The target is a peptidase M15A C-terminal domain-containing protein from Eubacteriales.

Target sequence: MYQVTKNFNLSDNFKIGEFACHDSKKSVVVDRHLVKKLEELRTACGNKSITITSGYRSKEYNDALIKKGLKASPKSNHMLGCAADIKISGMKPEEVAKKAIEVGFRGIGVYDTFTHVDVRYELVNGVQRAYDYWDMRK

Starting nanobody, numbered sequentially like the target: QVQLVESGGGLVQPGGRLRLSCAASGFDIRKALIQWYRQSPGTERELVAAIIWSIGRIDYGDSVKGRFTISRDNAKTTVYLEMNSLKPEDTATYYCSARMARRQYWGRGTQVTVSS

Computed backbone of the complex, before any changes:
Amino acid sequence: MYQVTKNFNLSDNFKIGEFACHDSKKSVVVDRHLVKKLEELRTACGNKSITITSGYRSKEYNDALIKKGLKASPKSNHMLGCAADIKISGMKPEEVAKKAIEVGFRGIGVYDTFTHVDVRYELVNGVQRAYDYWDMRK
Amino acid sequence: QVQLVESGGGLVQPGGRLRLSCAASGFDIRKALIQWYRQSPGTERELVAAIIWSIGRIDYGDSVKGRFTISRDNAKTTVYLEMNSLKPEDTATYYCSARMARRQYWGRGTQVTVSS
């Protein structure tokens, strides 16, 4: 776990600071597969700007969200650095989700104003599910 | 209450066809990932076909691609699996499943037996 003291480029279009936890410590854990898939997603969407609205969440920060009654899981992939909540310029959350499935993200969630994407490593009896999908819109 | 009821299974000769139905109730089908799985004794459940209503995504398992077609009837909230060119290895219990709000719901299954 690292506190962000210098905003390094992780890839052509993503810097480490974009994934930092939204607490005062600004700690960050980012899986390389997440960044690679986000680059692929950007390309698949015509190189439109991708905004990371939530990246890594420390255990403390995630627990605080749960205590406030916000939609956060105690086993969140955000706590592993494997997930991001995103917006893409000019695209509805469901349009982003469709592209994310095509690019090969493993977890895809549609929310009212953003799309959740993650790069799960779990296998079930040596076979990985193609993807998981959920729609949390009102 | 979420409910999924499969029907349309039976005994058929190789090369035959069947149409399975899954009647869904108690949820907004437009928000769900609807899936067909199958399972033979002694094996893991295998994904056969999937449809996400709201985004128009359809997926097929490699072993059934080109032979099976998933579809739906909006007026009756029913999902169909058209099975063509059936083979003995397609013999299994076929389950309809709905994935929504990160929970998985299952029907009781319907038996398909392909035998000469």
């Amino acid at each position: 776990m690292y506190q962000v003291t210098k905003n390094f480029n992780l890839s052509d279009n993503f810097k480490i600071g974009e994934f930092a936890c939204h607490d005062s410590k600004k700690s960050v854990v980012v899986d390389r597969h997440l960044v690679k898939k986000l680059e692929e997603l950007r390309t698949a969407c015509g190189n439109k700007s991708i905004t990371i609205t939530s990246g890594y969440r420390s255990k403390e920060y995630n627990d605080a969200l749960i205590k406030k009654g916000l939609k956060a899981s105690p086993k969140s992939n955000h706590m592993l650095g494997c997930a991001a909540d995103i917006k893409i310029s000019g695209m509805k959350p469901e349009e982003v989700a469709k592209k994310a499935i095509e690019v090969g993200f493993r977890g895809i969630g549609v929310y009212d104003t953003f799309t959740h994407v993650d790069v799960r490593y779990e296998l079930v009896n040596g076979v990985q599910r193609a993807y998981d999908y959920w729609d949390m819109r009102k | 209450q979420v409910q999924l009821v499969e029907s349309g299974g039976g005994l058929v000769q190789p090369g035959g066809r069947l149409r399975l139905s899954c009647a869904a109730s108690g949820f907004d089908i437009r928000k769900a990932l609807i899936q067909w799985y199958r399972q033979s004794p002694g094996t893991e459940r295998e994904l056969v076909a999937a449809i996400i209503w709201s985004i128009g995504r359809i997926d097929y398992g490699d072993s059934v691609k080109g032979r099976f077609t998933i579809s739906r009837d909006n007026a009756k909230t029913t999902v169909y699996l058209e099975m063509n060119s059936l083979k003995p290895e397609d013999t299994a219990t076929y389950y309809c499943s709905a994935r929504m709000a990160r929970r998985q719901y299952w029907g009781r299954g319907t038996q398909v037996t392909v035998s000469s």

All structures and binding effects described here are computed predictions, and none has been measured.

## Variant 1: positions 33 and 59

With glycine in place of Leu33 and tyrosine in place of Asp59, the predicted effect is strongly affinity-reducing. The variant has no reliable pose. In the starting binder, Leu33 of CDR1 rests against the target's Tyr133, and Asp59 of CDR2 hydrogen-bonds to its Tyr131. Losing either support could be costly.

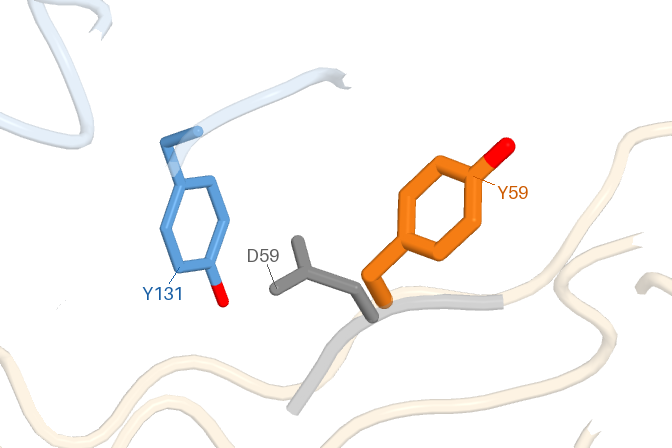
Tyrosine in place of Asp59 near Tyr131, overlaid on the earlier pose, with the old side chain gray, the new orange and the target blue. Throughout, dashed lines are the polar contacts of just the one model drawn; some don't hold up in repeat predictions, and the text doesn't count them.

## Variant 2: positions 52 and 102

Introducing valine in place of Ile52 and tyrosine in place of Arg102 is a predicted setback for binding. Ile52 in CDR2 lies against the target's Tyr131 and Tyr133, and Arg102 in CDR3 against its Trp134. Shortening the first and uncharging the second leaves no trustworthy pose to examine.

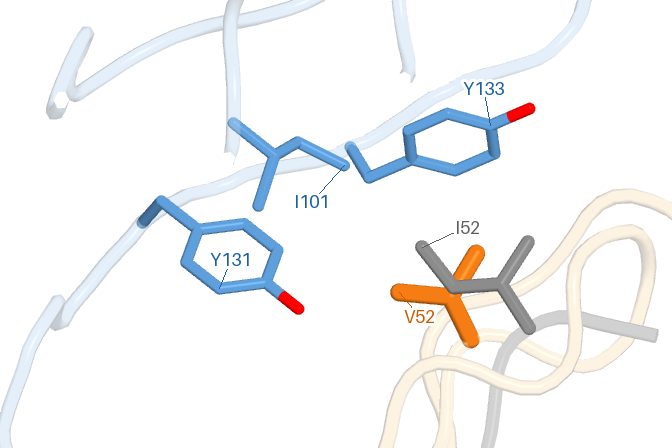
Valine in place of Ile52, with the target's Ile101, Tyr131 and Tyr133.

## Variant 3: positions 55, 59 and 102

Bearing leucine in place of Ile55, isoleucine in place of Asp59 and lysine in place of Arg102, the binder is expected to bind less strongly. Leu55 keeps the target's Lys98 and adds Tyr133, while Lys102 stays on Trp134. Ile59 touches Tyr131 but cannot hydrogen-bond to it, a plausible cost. The pose also shifts, drawing the binder's Ile52 off that tyrosine.

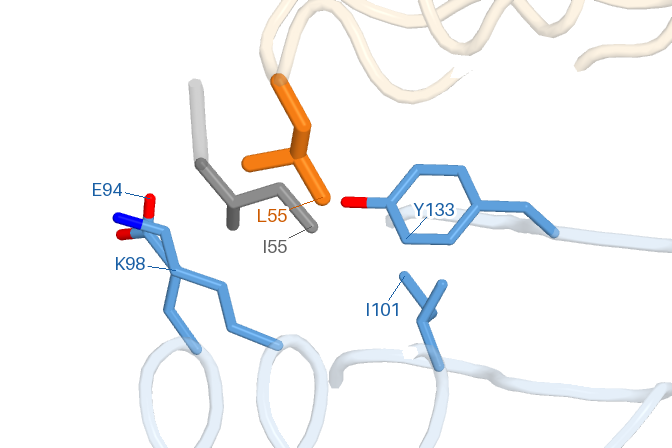
Leucine in place of Ile55, with the target's Glu94, Lys98, Ile101 and Tyr133.

## Variant 4: positions 59 and 102

Valine in place of both Asp59 and Arg102 leaves the predicted hold on the target much looser. No dependable pose emerges. Valine can neither hydrogen-bond to the target's Tyr131 nor match arginine's reach along Trp134, so both edits are suspect. The starting binder remains the working design.

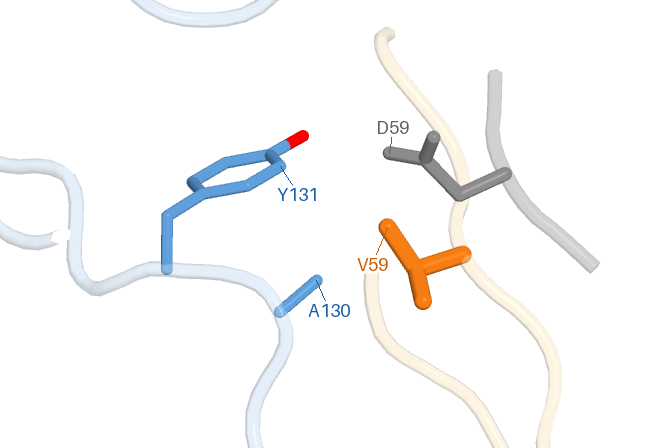
Valine in place of Asp59, with the target's Ala130 and Tyr131.

## Variant 5: positions 101 and 102

Asparagine in place of Ala101, with lysine in place of Arg102, is predicted to be affinity-enhancing. Asn101, like alanine, only grazes the target. Lys102 keeps the Trp134 contact without arginine's closeness to the target's Arg120, which may ease repulsion, although lysine did not rescue variant 3. Elsewhere, the binder's Tyr37 meets Val127 and its Gln104 hydrogen-bonds to Arg129, while its Arg99 approaches that same positive charge. Both edits enter the working design.

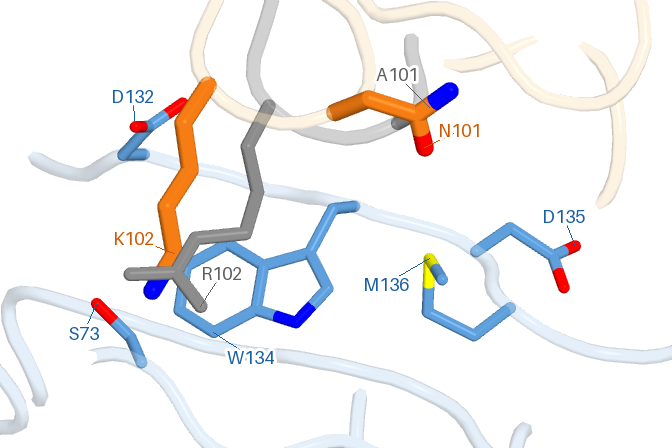
Asparagine in place of Ala101 and lysine in place of Arg102, near the target's Trp134, Asp135 and Met136.

## Variant 6: positions 35, 59 and 102

Introduced together, lysine in place of Gln35, glutamate in place of Asp59 and leucine in place of Lys102 are a large predicted setback. Without a reliable pose, explanations are tentative. Lys35 may bring positive charge near the target's Arg129, glutamate may overshoot Tyr131, and leucine removes the charge beside Trp134.

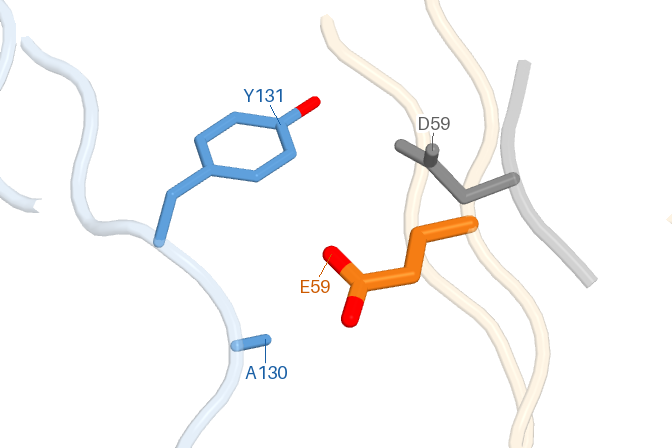
Glutamate in place of Asp59, with the target's Ala130 and Tyr131.

## Variant 7: positions 31, 56 and 57

With arginine in place of Lys31, aspartate in place of Gly56 and histidine in place of Arg57, the binder is predicted to bind more strongly. Arg31 in CDR1 keeps the hydrogen bond to the target's Arg137 backbone and adds a salt bridge to Asp135. Asp56 gains a backbone hydrogen bond with the target's Lys98, and His57 retains its Ile101. Either new polar link could help, and all three edits carry forward.

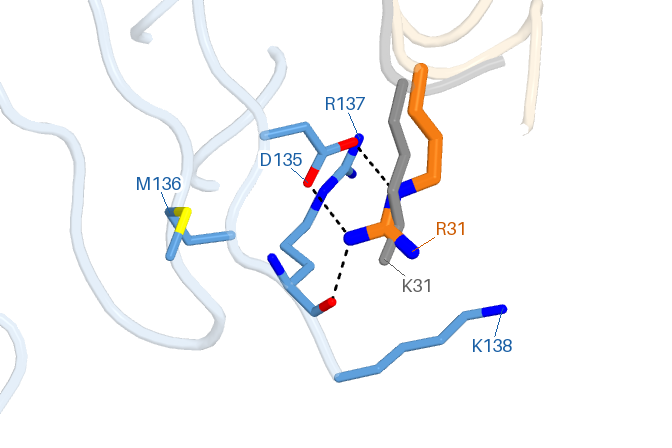
Arginine in place of Lys31, with the target's Asp135, Met136 and Arg137.

## Variant 8: positions 31, 99 and 101

Tyrosine in place of both Arg31 and Arg99, with leucine in place of Asn101, leaves the modelled grip far looser. The pose becomes uncertain. The arginines form salt bridges with the target's Asp135 and Asp132, respectively, which neutral tyrosine cannot reproduce.

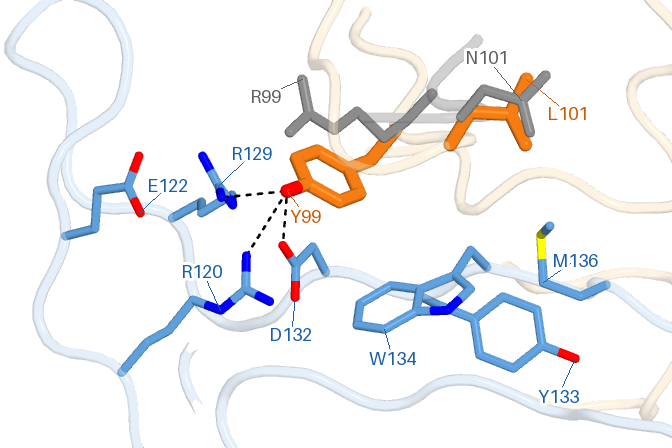
Tyrosine in place of Arg99 and leucine in place of Asn101, near the target's Arg129, Asp132 and Met136.

## Variant 9: positions 52 and 99

For leucine in place of Ile52 and tyrosine in place of Arg99, the prediction is sharply affinity-reducing. Again no pose can be trusted. Arg31 is intact here, pointing toward the lost bridge to the target's Asp132, though leucine may also fit its Tyr131 and Tyr133 poorly.

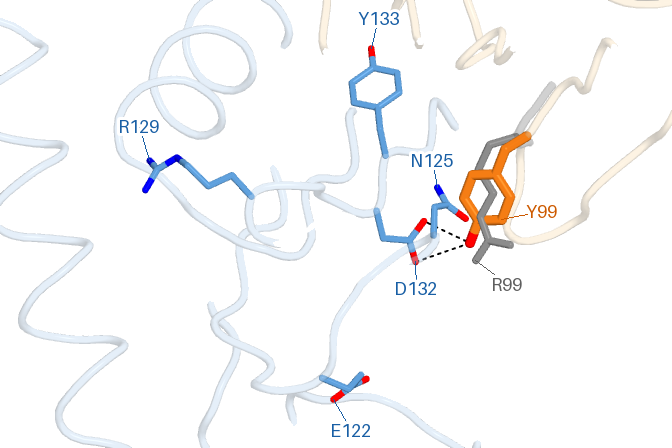
Tyrosine in place of Arg99, with the target's Arg129, Asp132 and Tyr133.

## Variant 10: positions 53 and 100

Isoleucine in place of both Trp53 and Met100 is a predicted improvement for binding. Neither position, in CDR2 and CDR3 respectively, touches the target consistently before or after. The binder's Arg99 lies less snugly against Asp132 but keeps its salt bridge. The contacts do not explain the gain. Both edits join the working design.

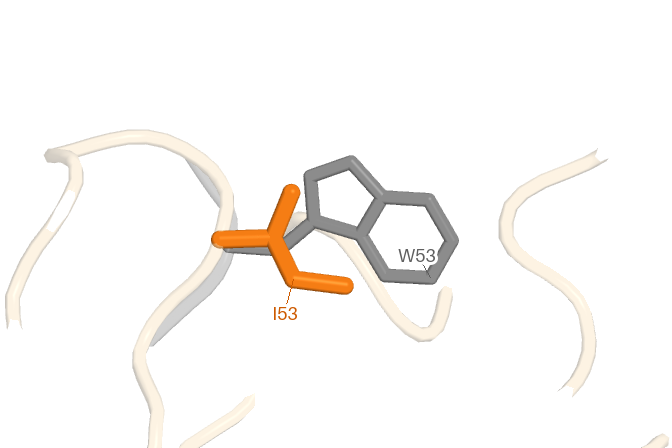
Isoleucine in place of Trp53, with no target residue close enough to draw.

## Variant 11: positions 33, 52 and 99

Carrying arginine in place of Leu33, valine in place of Ile52 and glutamate in place of Arg99, the binder is expected to bind far less strongly. Val52 retains both target tyrosines. Arg33 hydrogen-bonds to the Tyr131 backbone, but leaves Tyr133 and nears the target's Arg129. Glu99 pairs with Arg129 yet faces the negative Asp132, and the binder's Arg31 loses its bridge to Asp135. The charge mismatches probably outweigh the new bonds.

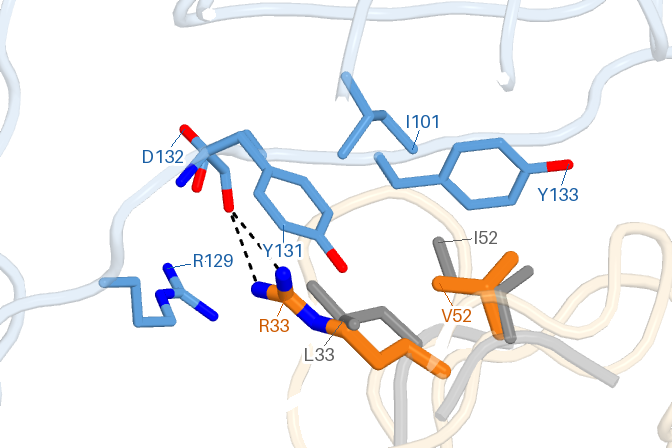
Arginine in place of Leu33 and valine in place of Ile52, near the target's Arg129, Tyr131 and Tyr133.

## Variant 12: positions 50 and 99

Phenylalanine in place of Ala50 and lysine in place of Arg99 leave the predicted hold much looser. Lys99 still bridges to the target's Asp132. In CDR2, Phe50 presses on Tyr131, which alanine only brushed, while the binder's Leu33 and Asp59 lose their close fit there. The ring may crowd out its neighbors, though lysine could share the blame.

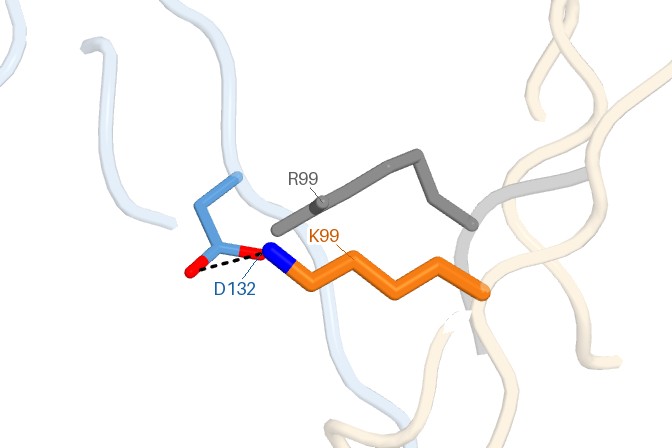
Lysine in place of Arg99, with the target's Asp132.

## Variant 13: positions 31, 59 and 101

Isoleucine in place of Arg31, serine in place of Asp59 and valine in place of Asn101 are computed to be strongly affinity-reducing. Ile31 still touches the target's Asp135 but forfeits the salt bridge and the Arg137 hydrogen bond. Ser59 loses the bond to Tyr131. Val101 settles against Met136, apparently too little compensation.

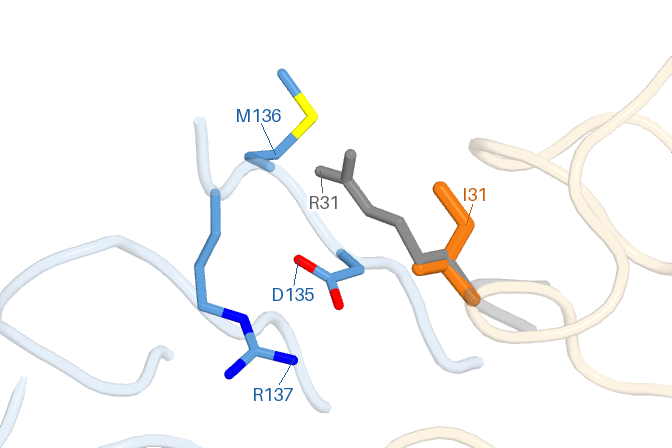
Isoleucine in place of Arg31, with the target's Asp135, Met136 and Arg137.

## Variant 14: positions 33 and 54

In this binder, tyrosine in place of Leu33 and isoleucine in place of Ser54 are a predicted setback. Tyr33 meets the target's Tyr131 and Tyr133 just as leucine does, and position 54 in CDR2 remains marginal. The contacts offer no clear reason.

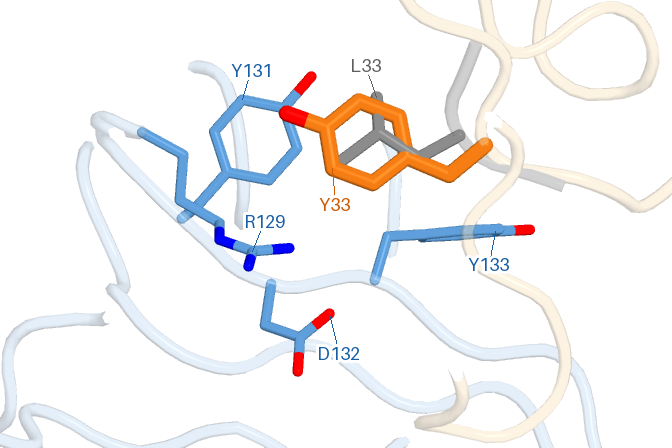
Tyrosine in place of Leu33, with the target's Arg129, Tyr131, Asp132 and Tyr133.

## Variant 15: positions 31, 57 and 101

Bearing lysine in place of Arg31, serine in place of His57 and valine in place of Asn101, the binder has weaker predicted binding. Lys31 keeps the target's Arg137 hydrogen bond but drops the Asp135 bridge, and little Ser57 scarcely reaches the target's Ile101. Val101 stays peripheral. A new salt bridge from the binder's Asp56 to Lys98 seemingly cannot offset the losses.

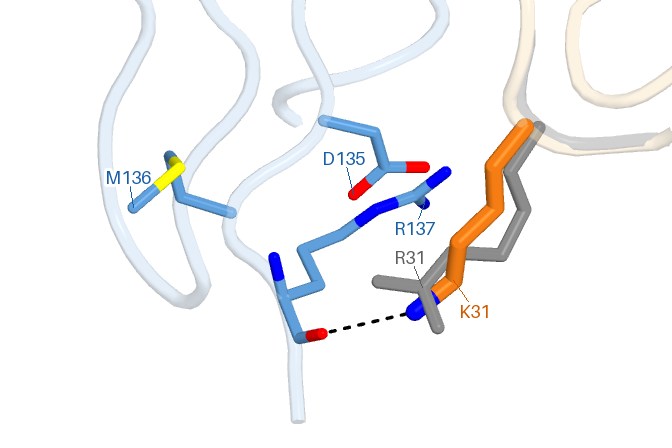
Lysine in place of Arg31, with the target's Asp135, Met136 and Arg137.

## Variant 16: positions 57 and 99

Tyrosine in place of His57 and asparagine in place of Arg99 loosen the modelled hold greatly. Tyr57 preserves contact with the target's Ile101, but short, neutral Asn99 gives up the Asp132 salt bridge, the likelier cause. The binder's Asp59 also sits less closely against Tyr131.

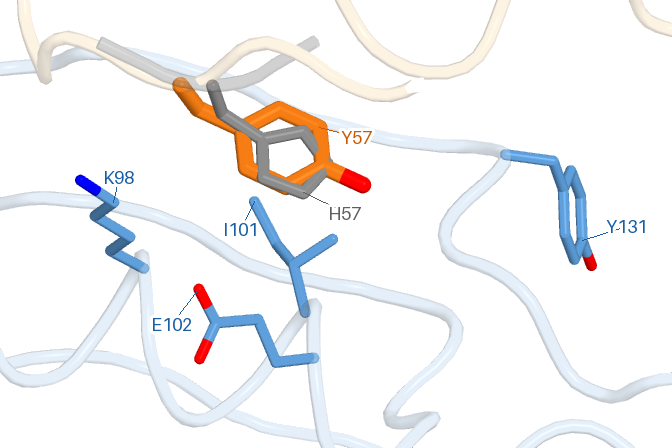
Tyrosine in place of His57, with the target's Lys98, Ile101, Glu102 and Tyr131.

## Variant 17: positions 101 and 102

Glutamate in place of Asn101 and methionine in place of Lys102 are predicted to be affinity-reducing. Glu101 gains contact with the target's Met136, and Met102 keeps Trp134. Contacts alone do not explain the decline, but a more negative CDR3 may suit the nearby target aspartates poorly.

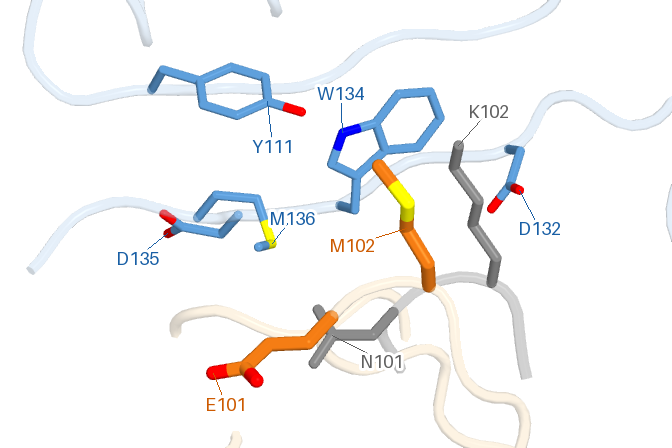
Glutamate in place of Asn101 and methionine in place of Lys102, near the target's Asp132, Trp134, Asp135 and Met136.

## What this target wants

The best design is variant 10, which includes the edits of variants 5 and 7. It has a confidently modelled interface and is predicted to bind far better than the starting nanobody.

Final sequence: QVQLVESGGGLVQPGGRLRLSCAASGFDIRRALIQWYRQSPGTERELVAAIIISIDHIDYGDSVKGRFTISRDNAKTTVYLEMNSLKPEDTATYYCSARINKRQYWGRGTQVTVSS

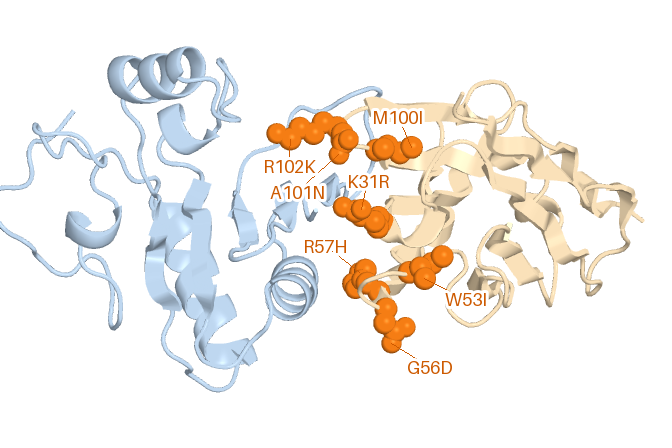
The final complex, with the target pale blue, the binder pale orange and side chains that differ from the start as orange spheres.

The predictions favor a binder that grips the target from Tyr131 to Arg137. Arginines at binder positions 31 and 99 pair with Asp135 and Asp132, and lysine at 102 lies along Trp134. Aliphatic Leu33 and Ile52 cover the target's Tyr131 and Tyr133, while Asp59 hydrogen-bonds to Tyr131. Along the target's helix, the binder's Ile55 meets Glu94 and Lys98, Asp56 adds a backbone hydrogen bond with Lys98, and His57 rests on Ile101.

The predictions argue against replacing Asp59 or Arg99, removing positive charge at 31 or 102, or adding bulk at 33 or 50 beside the target's tyrosines. Because every variant combines edits, these preferences are inferred from patterns and remain unproven for any single residue.